# Nanobody substitutions at the surface of a DUF402 protein

The target is a DUF402 domain-containing protein from Actinomycetes, possibly a single domain of it. Its binding site spans strands, loops and a helical segment, with hydrophobic side chains near a cluster of acidic ones. All structures here are modeled, so every effect on binding is a prediction rather than a measurement.

Target sequence: MESGAAIRVEMTKWGDRPHWEYDGVYLGSDEHGEWLGFPVGTHYRRPGLDFVATFDGVTLVPAGGAAHLAAFNDERAKAAVYVDMTTPAAWEGHVLRSVDLDLDVVKLQDGTVYLDDEDEFAEHRVAYGYPDDVVAMAEASAASVLAAVTQGAAPYDGSAERWLGELALRRR

Starting nanobody: QVQLQESGGGLVQAGGSLRLSCAASGNISRNIDIGWYRQAPGKEREFVAAILKTMGNVYADSVKGRFTISRDNAKNTVYLQMNSLKPEDTAVYYCASKNDDYWGQGTQVTVSS

Co-folded model of the target and the binder:
């Protein structure tokens, strides 16, 4: 996929339930995976809520089919890093699809890191009927990501700064 | 399981103010996304304001500058301060959690000319 190509992210909840949809730009790839850009003005939409972002963000689609999507936001966002535990994302043309599995790892601008939405995960695994292997995958990915973000291990070591810079240059 | 309870609605003259409260109880995750929605008679429910983990406070264009959302974590309560109220703000106001999994019963706000 060429740098600057228009892309769409379509996230669902388990069972093909609608969740977030938004448009962005393909930036490129590196050893960590593929990088997508979502500049100021991106319209994030889900049932019952939509807003226009006041920050730049880039999202890593990890290489090797990892069970998460990692967002890195500039200083205008509340969360500097926001990692969704998901089924491995897949491209259908220029549409990236994944299933949100509730668990999130959040790093705030002040450096505070935490795992979030464990109560939602506990409820949905029953209510939506997550298979045991999906539960295990989500929990393993969450633990691995939490450790990596807390320790500042790659790609949470500043690797996103290049891509945020490239996104900022594309605005002009 | 999360339970949400709205309060603070009422009748107010145009230009006036009200403060709505959304008390949350039950098994609450840290920094839960909580928002306010409203539904006027014969209209679809619409977004008003929310506190999001990624962006912080967000507002619908129709209320920006007039409404302020805030949170008191010690009380597990989210507030909607509504200033400069207009007749168009008349609606039942609901609070809801992330992905609309949990909703309150609603509180009526009526703004008279």

Numbering is sequential along each chain, not by an antibody scheme. Each step substitutes nanobody residues in the current lead, initially the starting sequence, and is compared with that lead.

## The rim and the hydrophobic patch

Step 1. With tyrosine in place of Arg30 and arginine in place of Tyr102, the nanobody is predicted to bind more weakly. Arg30 in CDR1 only grazes target Asp116, while Tyr102 in CDR3 hydrogen-bonds to target Glu123. The variant cannot be placed reliably, so its contacts offer no explanation. The lead stands.

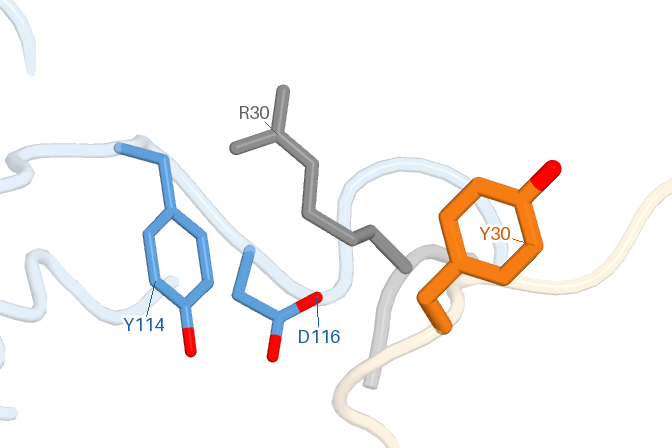
Tyrosine in place of Arg30 near target Tyr114 and Asp116, with the old side chain gray, the new one orange and target residues blue. In every panel, a dashed line is a polar contact in that particular model; the discussion ignores those that don't recur across predictions.

Step 2. Histidine in place of Asn31, with isoleucine in place of Val58, is beneficial for predicted binding. Position 31 in CDR1 still rests against target Tyr114, and position 58 in CDR2 against target Phe51. Slightly larger side chains may cover these rings better, though neither is tested alone. The nanobody's Ser29 also gains a hydrogen bond to target Asp116. This becomes the current lead.

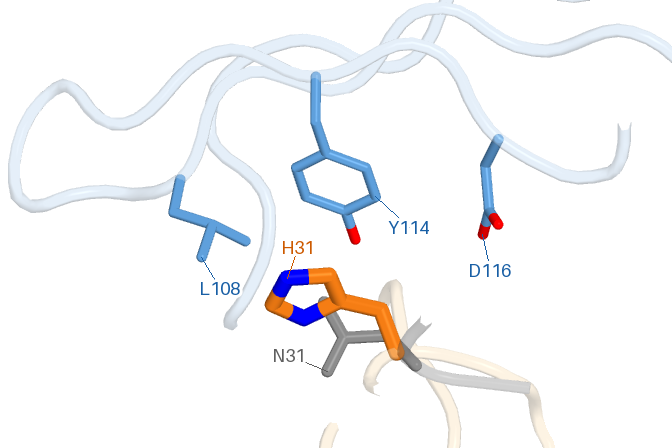
Histidine in place of Asn31, with target Leu108, Tyr114 and Asp116.

Step 3. With tryptophan in place of Leu52, predicted binding deteriorates sharply. The CDR2 leucine lies against target Leu49 and Phe51, whereas the variant has no dependable modeled arrangement. Tryptophan is also hydrophobic, so its bulk is the likely problem. The leucine stays.

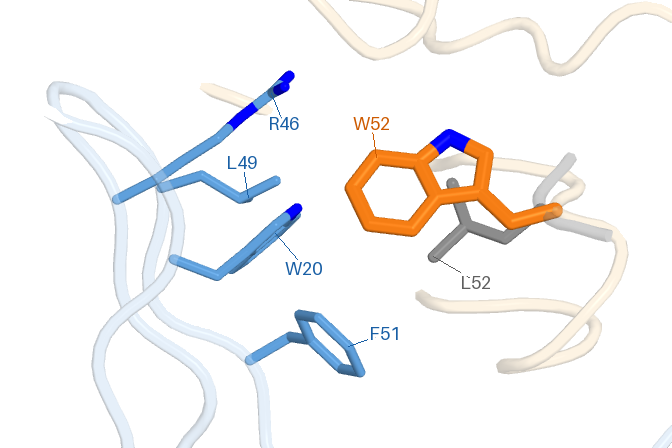
Tryptophan in place of Leu52, with target Trp20, Arg46, Leu49 and Phe51.

## The arginine-bearing loop and the acidic surface

Step 4. The variant with arginine in place of Lys98 and tryptophan in place of Asp100, both in CDR3, shows better predicted binding. Arg98 keeps the lysine's salt bridges to target Asp119 and Glu123 and its contact with Glu120, and also lies along Asp119. Trp100 gives up a salt bridge to target Arg46 but covers Arg46, Gly48 and Leu49 and hydrogen-bonds to the Gly48 backbone. Broader coverage may outweigh the lost charge pair. Both substitutions are carried forward.

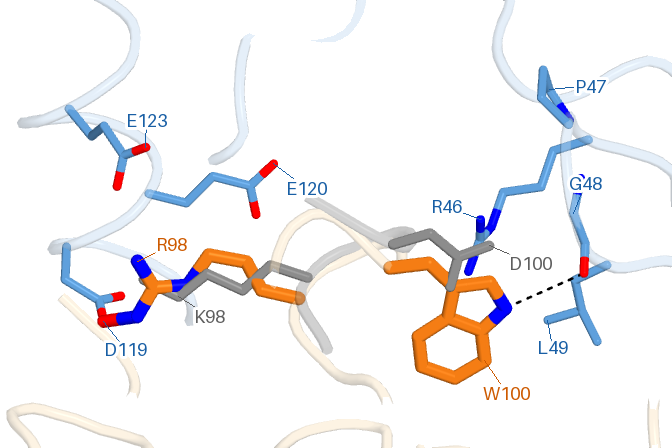
Arginine in place of Lys98 and tryptophan in place of Asp100, with target Arg46, Gly48, Leu49, Asp119, Glu120 and Glu123.

Step 5. Introducing lysine in place of Ser29 and arginine in place of Asn99 is expected to lower binding greatly. Lys29 trades the hydrogen bond to target Asp116 for a salt bridge to Glu118. Asn99 hydrogen-bonds to target Arg46 and Glu120; Arg99 reaches target Asp104 and Asp117 but sits close to the positive Lys13 and Arg46. Repulsion there may offset the new salt bridges. Neither substitution is kept.

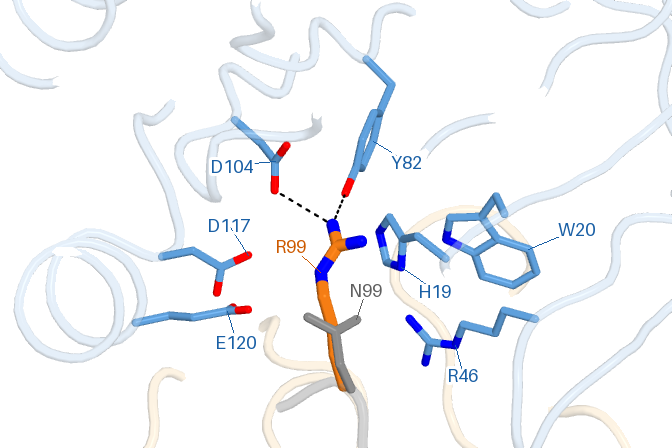
Arginine in place of Asn99, with target His19, Arg46, Asp104, Asp117 and Glu120.

Step 6. Phenylalanine in place of Ile58 is evaluated with aspartate in place of Trp100, and the prediction is strongly unfavorable. Phe58 still meets target Phe51, but the nanobody's nearby Met55 loses contact with target Ala53 and Thr54, which suggests crowding. Asp100 restores the salt bridge to target Arg46 at the cost of the tryptophan's loop contacts. Either could contribute, and the lead stands.

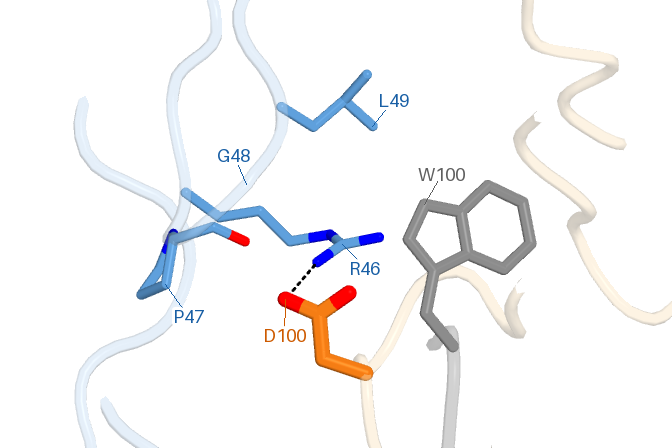
Aspartate in place of Trp100, with target Arg46, Pro47, Gly48 and Leu49.

Step 7. With valine in place of Asn27 and leucine in place of Ile28, the nanobody is predicted to bind about as strongly as before. Both CDR1 positions only brush target Asp119, before and after, which may explain the tolerance. The pair is not adopted.

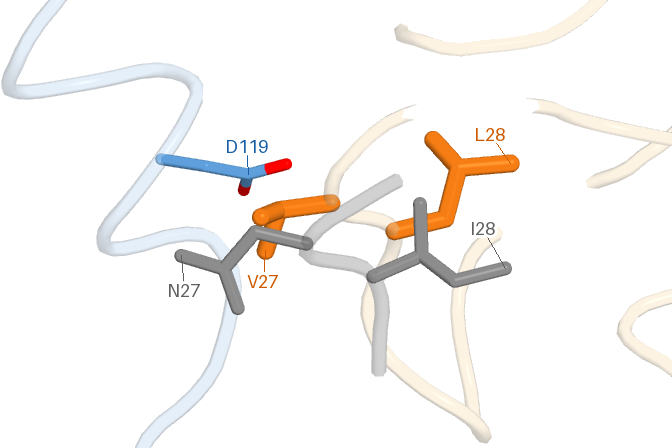
Valine in place of Asn27 and leucine in place of Ile28, beside target Asp119.

Step 8. Glutamate in place of Trp100, with lysine in place of Tyr102, is highly detrimental to predicted binding. Of the tryptophan's partners, Glu100 touches only target Gly48, and it loses the backbone hydrogen bond. Lys102 turns the hydrogen bond to target Glu123 into a salt bridge, while the nanobody's Arg98 shifts from Glu123 toward target Asp117 and Glu120. As in step 6, losing the indole is a plausible but unisolated cause. The lead stands.

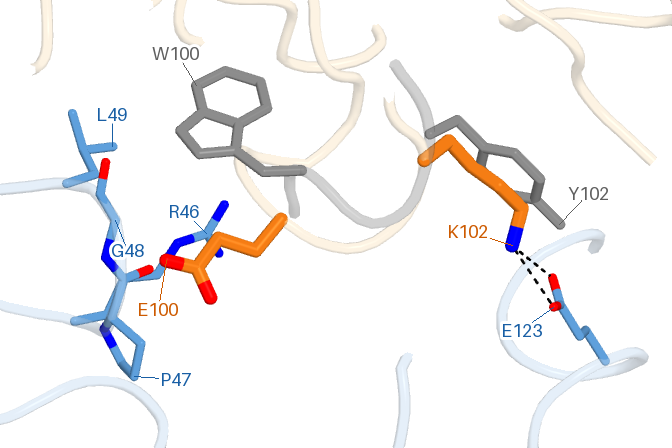
Glutamate in place of Trp100 and lysine in place of Tyr102, with target Arg46, Gly48, Leu49 and Glu123.

Step 9. With tryptophan in place of Lys53 and glycine in place of Arg98, predicted binding deteriorates severely. Lys53 in CDR2 pairs with target Asp104, Asp116 and Asp117, and Arg98 with target Asp119 and Glu123. The variant's position is too uncertain to interpret, but removing both positive charges from this acidic surface is a likely cause. Both residues stay.

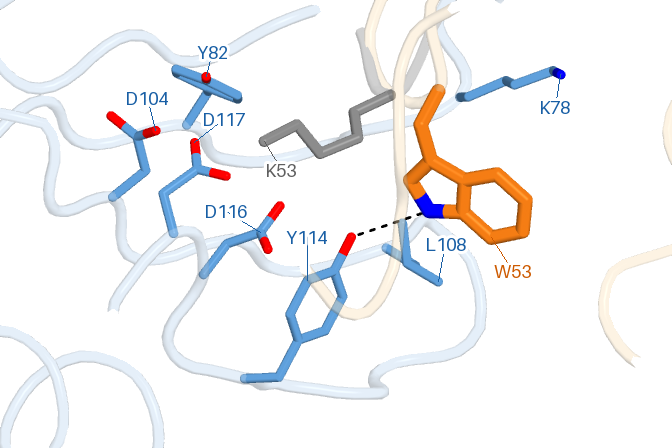
Tryptophan in place of Lys53, with target Tyr82, Asp104, Asp116 and Asp117.

## The CDR2 contacts and the helix

Step 10. The variant with alanine in place of Thr54 shows essentially unchanged predicted binding. This CDR2 position keeps its backbone hydrogen bonds to target Lys78 and Ala79 and its contact with target Tyr82. The main chain appears to do most of the work, with little need for the hydroxyl. The lead retains threonine.

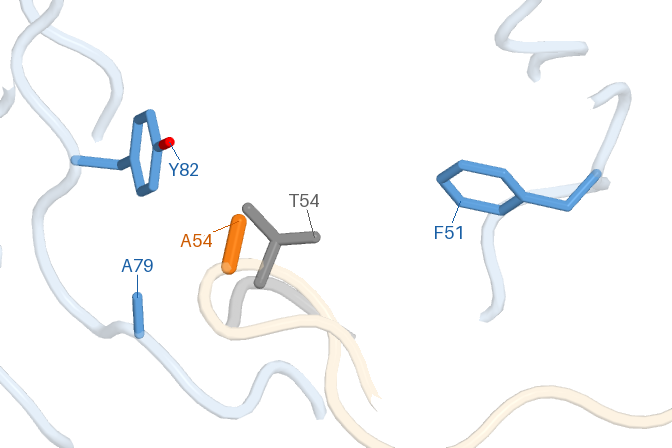
Alanine in place of Thr54, with target Phe51, Ala79 and Tyr82.

Step 11. Introducing lysine in place of Leu52 and glutamine in place of Ile58 is expected to lower binding markedly. Both original side chains lie against target Phe51, and Leu52 also meets target Leu49. The variant yields no trustworthy complex, but charged and polar groups probably suit this hydrophobic patch poorly. It is set aside.

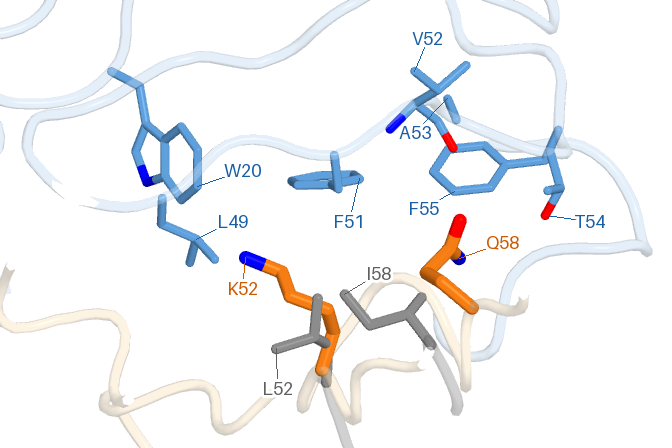
Lysine in place of Leu52 and glutamine in place of Ile58, with target Leu49, Phe51 and Phe55.

Step 12. Glutamate in place of Asp101 is evaluated alone, and the prediction is favorable. In the current lead this CDR3 aspartate scarcely reaches target His124, while the longer glutamate hydrogen-bonds to target His124 and Tyr128. The extra reach apparently outweighs nearness to the like charges of target Glu120 and Glu123. This becomes the current lead.

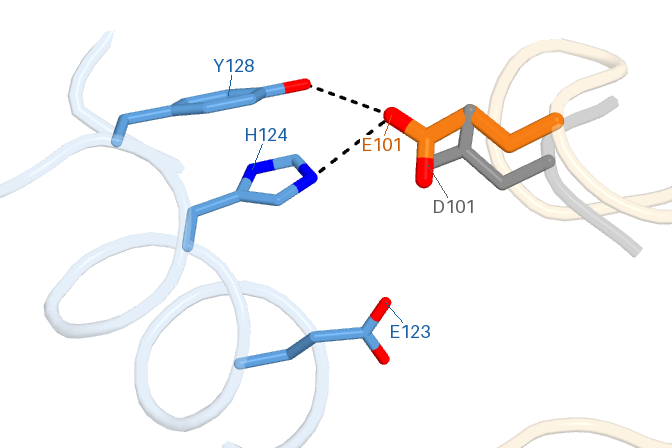
Glutamate in place of Asp101, with target Glu123, His124 and Tyr128.

Step 13. With alanine in place of Ile32 and isoleucine in place of Leu52, the nanobody is predicted to bind more strongly. Position 32 in CDR1 has no persistent target contact in either form, and Ile52 keeps target Phe51 but loses Leu49. The nanobody's Asp33 gains a salt bridge to target Arg46, so the benefit may come indirectly from the loops settling differently. Both substitutions are carried forward, with no way to divide the credit.

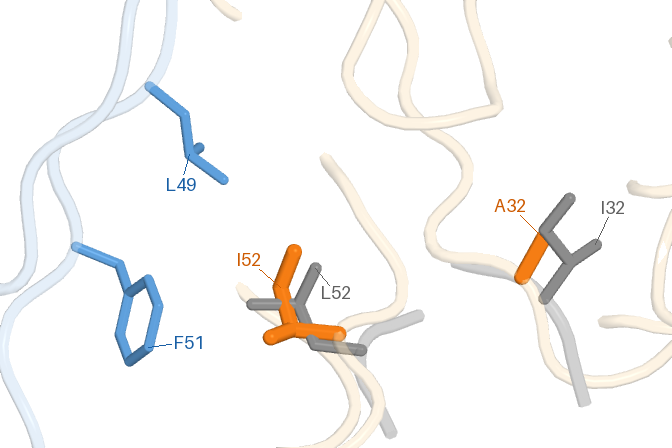
Isoleucine in place of Leu52 and alanine in place of Ile32, with target Leu49 and Phe51.

## Polar contacts across the site

Step 14. Glutamate in place of Asp33, with glycine in place of Lys53, is detrimental to predicted binding. Glu33 preserves the CDR1 salt bridge to target Arg46. Gly53 loses the lysine's salt bridges to target Asp104, Asp116 and Asp117 and hardly reaches Tyr82, making it the likelier cause, in line with step 9. The lead stands.

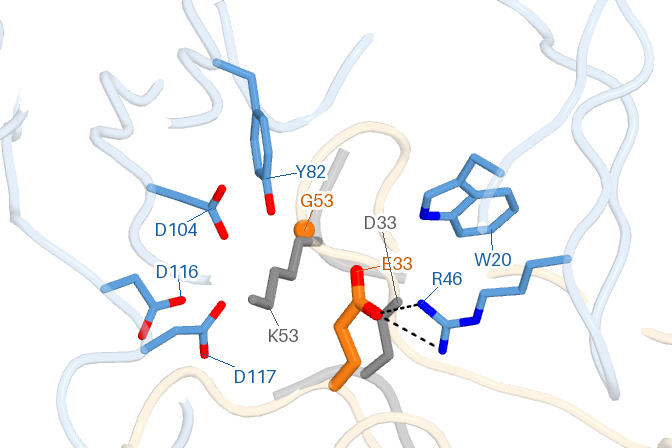
Glycine in place of Lys53 and glutamate in place of Asp33, with target Arg46, Tyr82, Asp104, Asp116 and Asp117.

Step 15. With threonine in place of Asp33 and serine in place of Asn99, predicted binding deteriorates steeply. Ser99 keeps the asparagine's hydrogen bonds to target Arg46 and Glu120, but Thr33 has no lasting contact. The lost salt bridge to Arg46 is the most visible explanation, although earlier leads lack it too and the serine may contribute. Neither is kept.

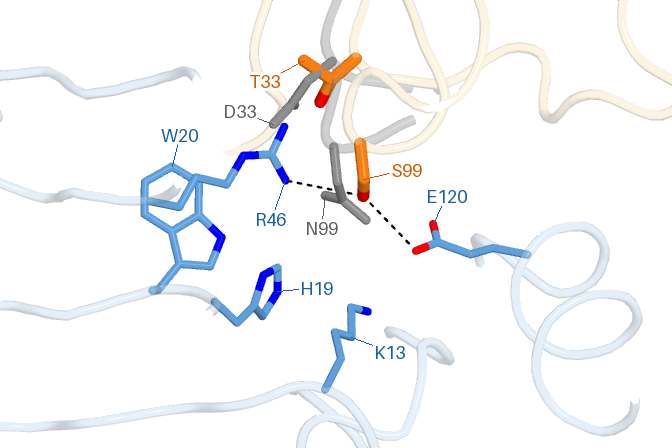
Serine in place of Asn99 and threonine in place of Asp33, with target Lys13, Arg46 and Glu120.

Step 16. The variant with alanine in place of Thr54 and aspartate in place of Asn99 shows poorer predicted binding. Ala54 keeps the threonine's contacts and is neutral alone in step 10, on an earlier lead, which points to Asp99. That residue forms salt bridges with target Lys13 and Arg46 but faces the like charge of target Glu120, formerly a hydrogen-bond partner. Together with step 5, this suggests that either charge meets repulsion here. The lead stands.

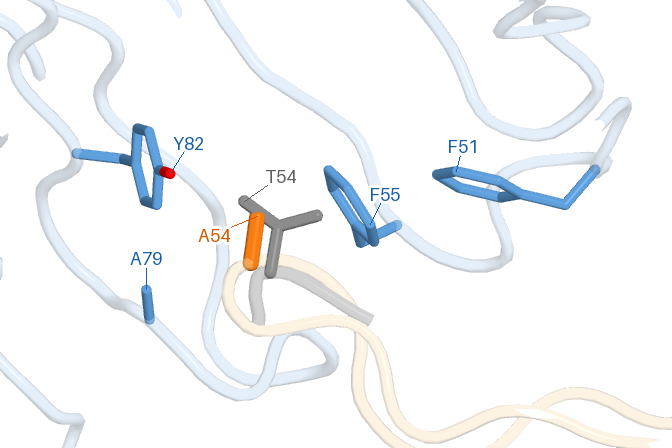
Alanine in place of Thr54, with target Phe51, Phe55, Ala79 and Tyr82.

Step 17. Introducing glutamate in place of Gly56 and lysine in place of Arg98 is expected to lower binding. Position 56 in CDR2 only skims target Lys78 either way, though the nanobody's Thr54 loses its backbone bond to target Ala79. Lys98 keeps the salt bridges to target Asp119 and Glu123 without the arginine's close fit against Asp119 and Glu120. Either change could be responsible, and neither is adopted.

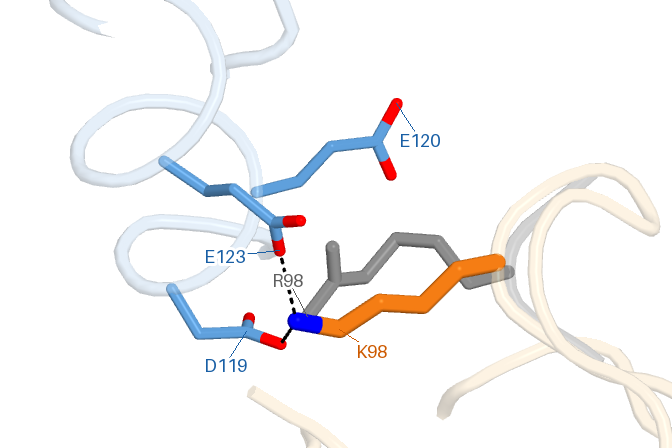
Lysine in place of Arg98, with target Asp119, Glu120 and Glu123.

Step 18. Proline in place of Ser29 is evaluated with serine in place of Thr54, and the prediction is strongly unfavorable. Proline lacks both a hydroxyl and a backbone NH, and the serine's hydrogen bonds to target Asp116 and Asp119 disappear. Ser54 keeps the backbone bonds but loses contact with target Tyr82. Since position 54 tolerates alanine, proline is the stronger suspect, though it is not tested alone. The lead stands.

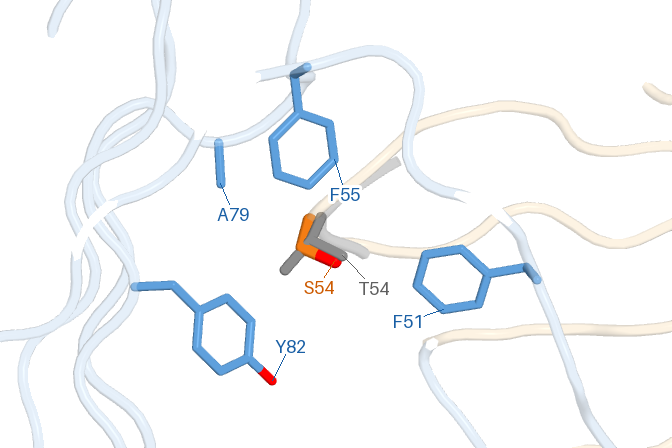
Serine in place of Thr54, with target Phe51, Phe55, Ala79 and Tyr82.

## The interface as a whole

The best design is the lead from step 13, which differs from the start at His31, Ala32, Ile52, Ile58, Arg98, Trp100 and Glu101. Its interface is modeled with confidence, and its predicted binding is far better than that of the starting nanobody.

Final nanobody: QVQLQESGGGLVQAGGSLRLSCAASGNISRHADIGWYRQAPGKEREFVAAIIKTMGNIYADSVKGRFTISRDNAKNTVYLQMNSLKPEDTAVYYCASRNWEYWGQGTQVTVSS

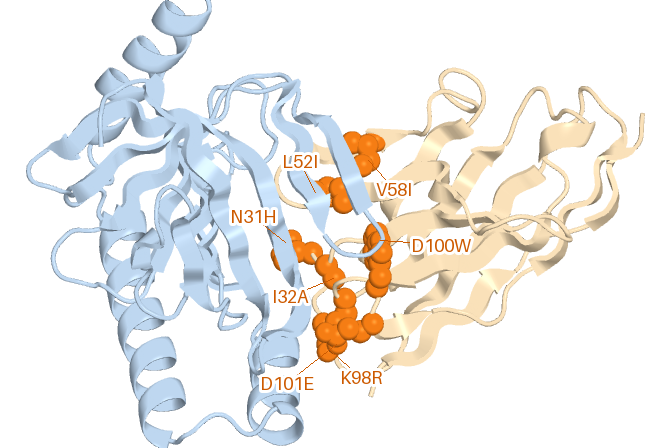
The whole final complex, with the target pale blue, the nanobody pale orange and the side chains that differ from the start as orange spheres.

On the acidic surface, the predictions favor long, positive side chains: nanobody Lys53 against target Asp104, Asp116 and Asp117, and nanobody Arg98 against target Asp119 and Glu123. Around target Phe51 they favor medium-sized hydrophobic residues, namely the nanobody's Ile52, Met55 and Ile58. At target Arg46 and its loop, they favor an acid at nanobody position 33, a neutral asparagine at 99 and tryptophan at 100.

At the edges, the favored nanobody residues are Ser29 and His31, facing target Asp116 and Tyr114, and Glu101 and Tyr102, reaching target His124 and Glu123. Position 54 appears to matter mainly through its backbone. The unchanged framework residues Tyr37 and Phe47 meet target Gly48 and Leu49.

The predictions argue most directly against tryptophan at nanobody position 52. Less certainly, because the evidence comes from paired substitutions, they disfavor polar residues at 52 and 58, phenylalanine at 58, loss of charge at 33, 53 or 98, either charge at 99, acids at 100, positive residues at 102, and proline or lysine at 29.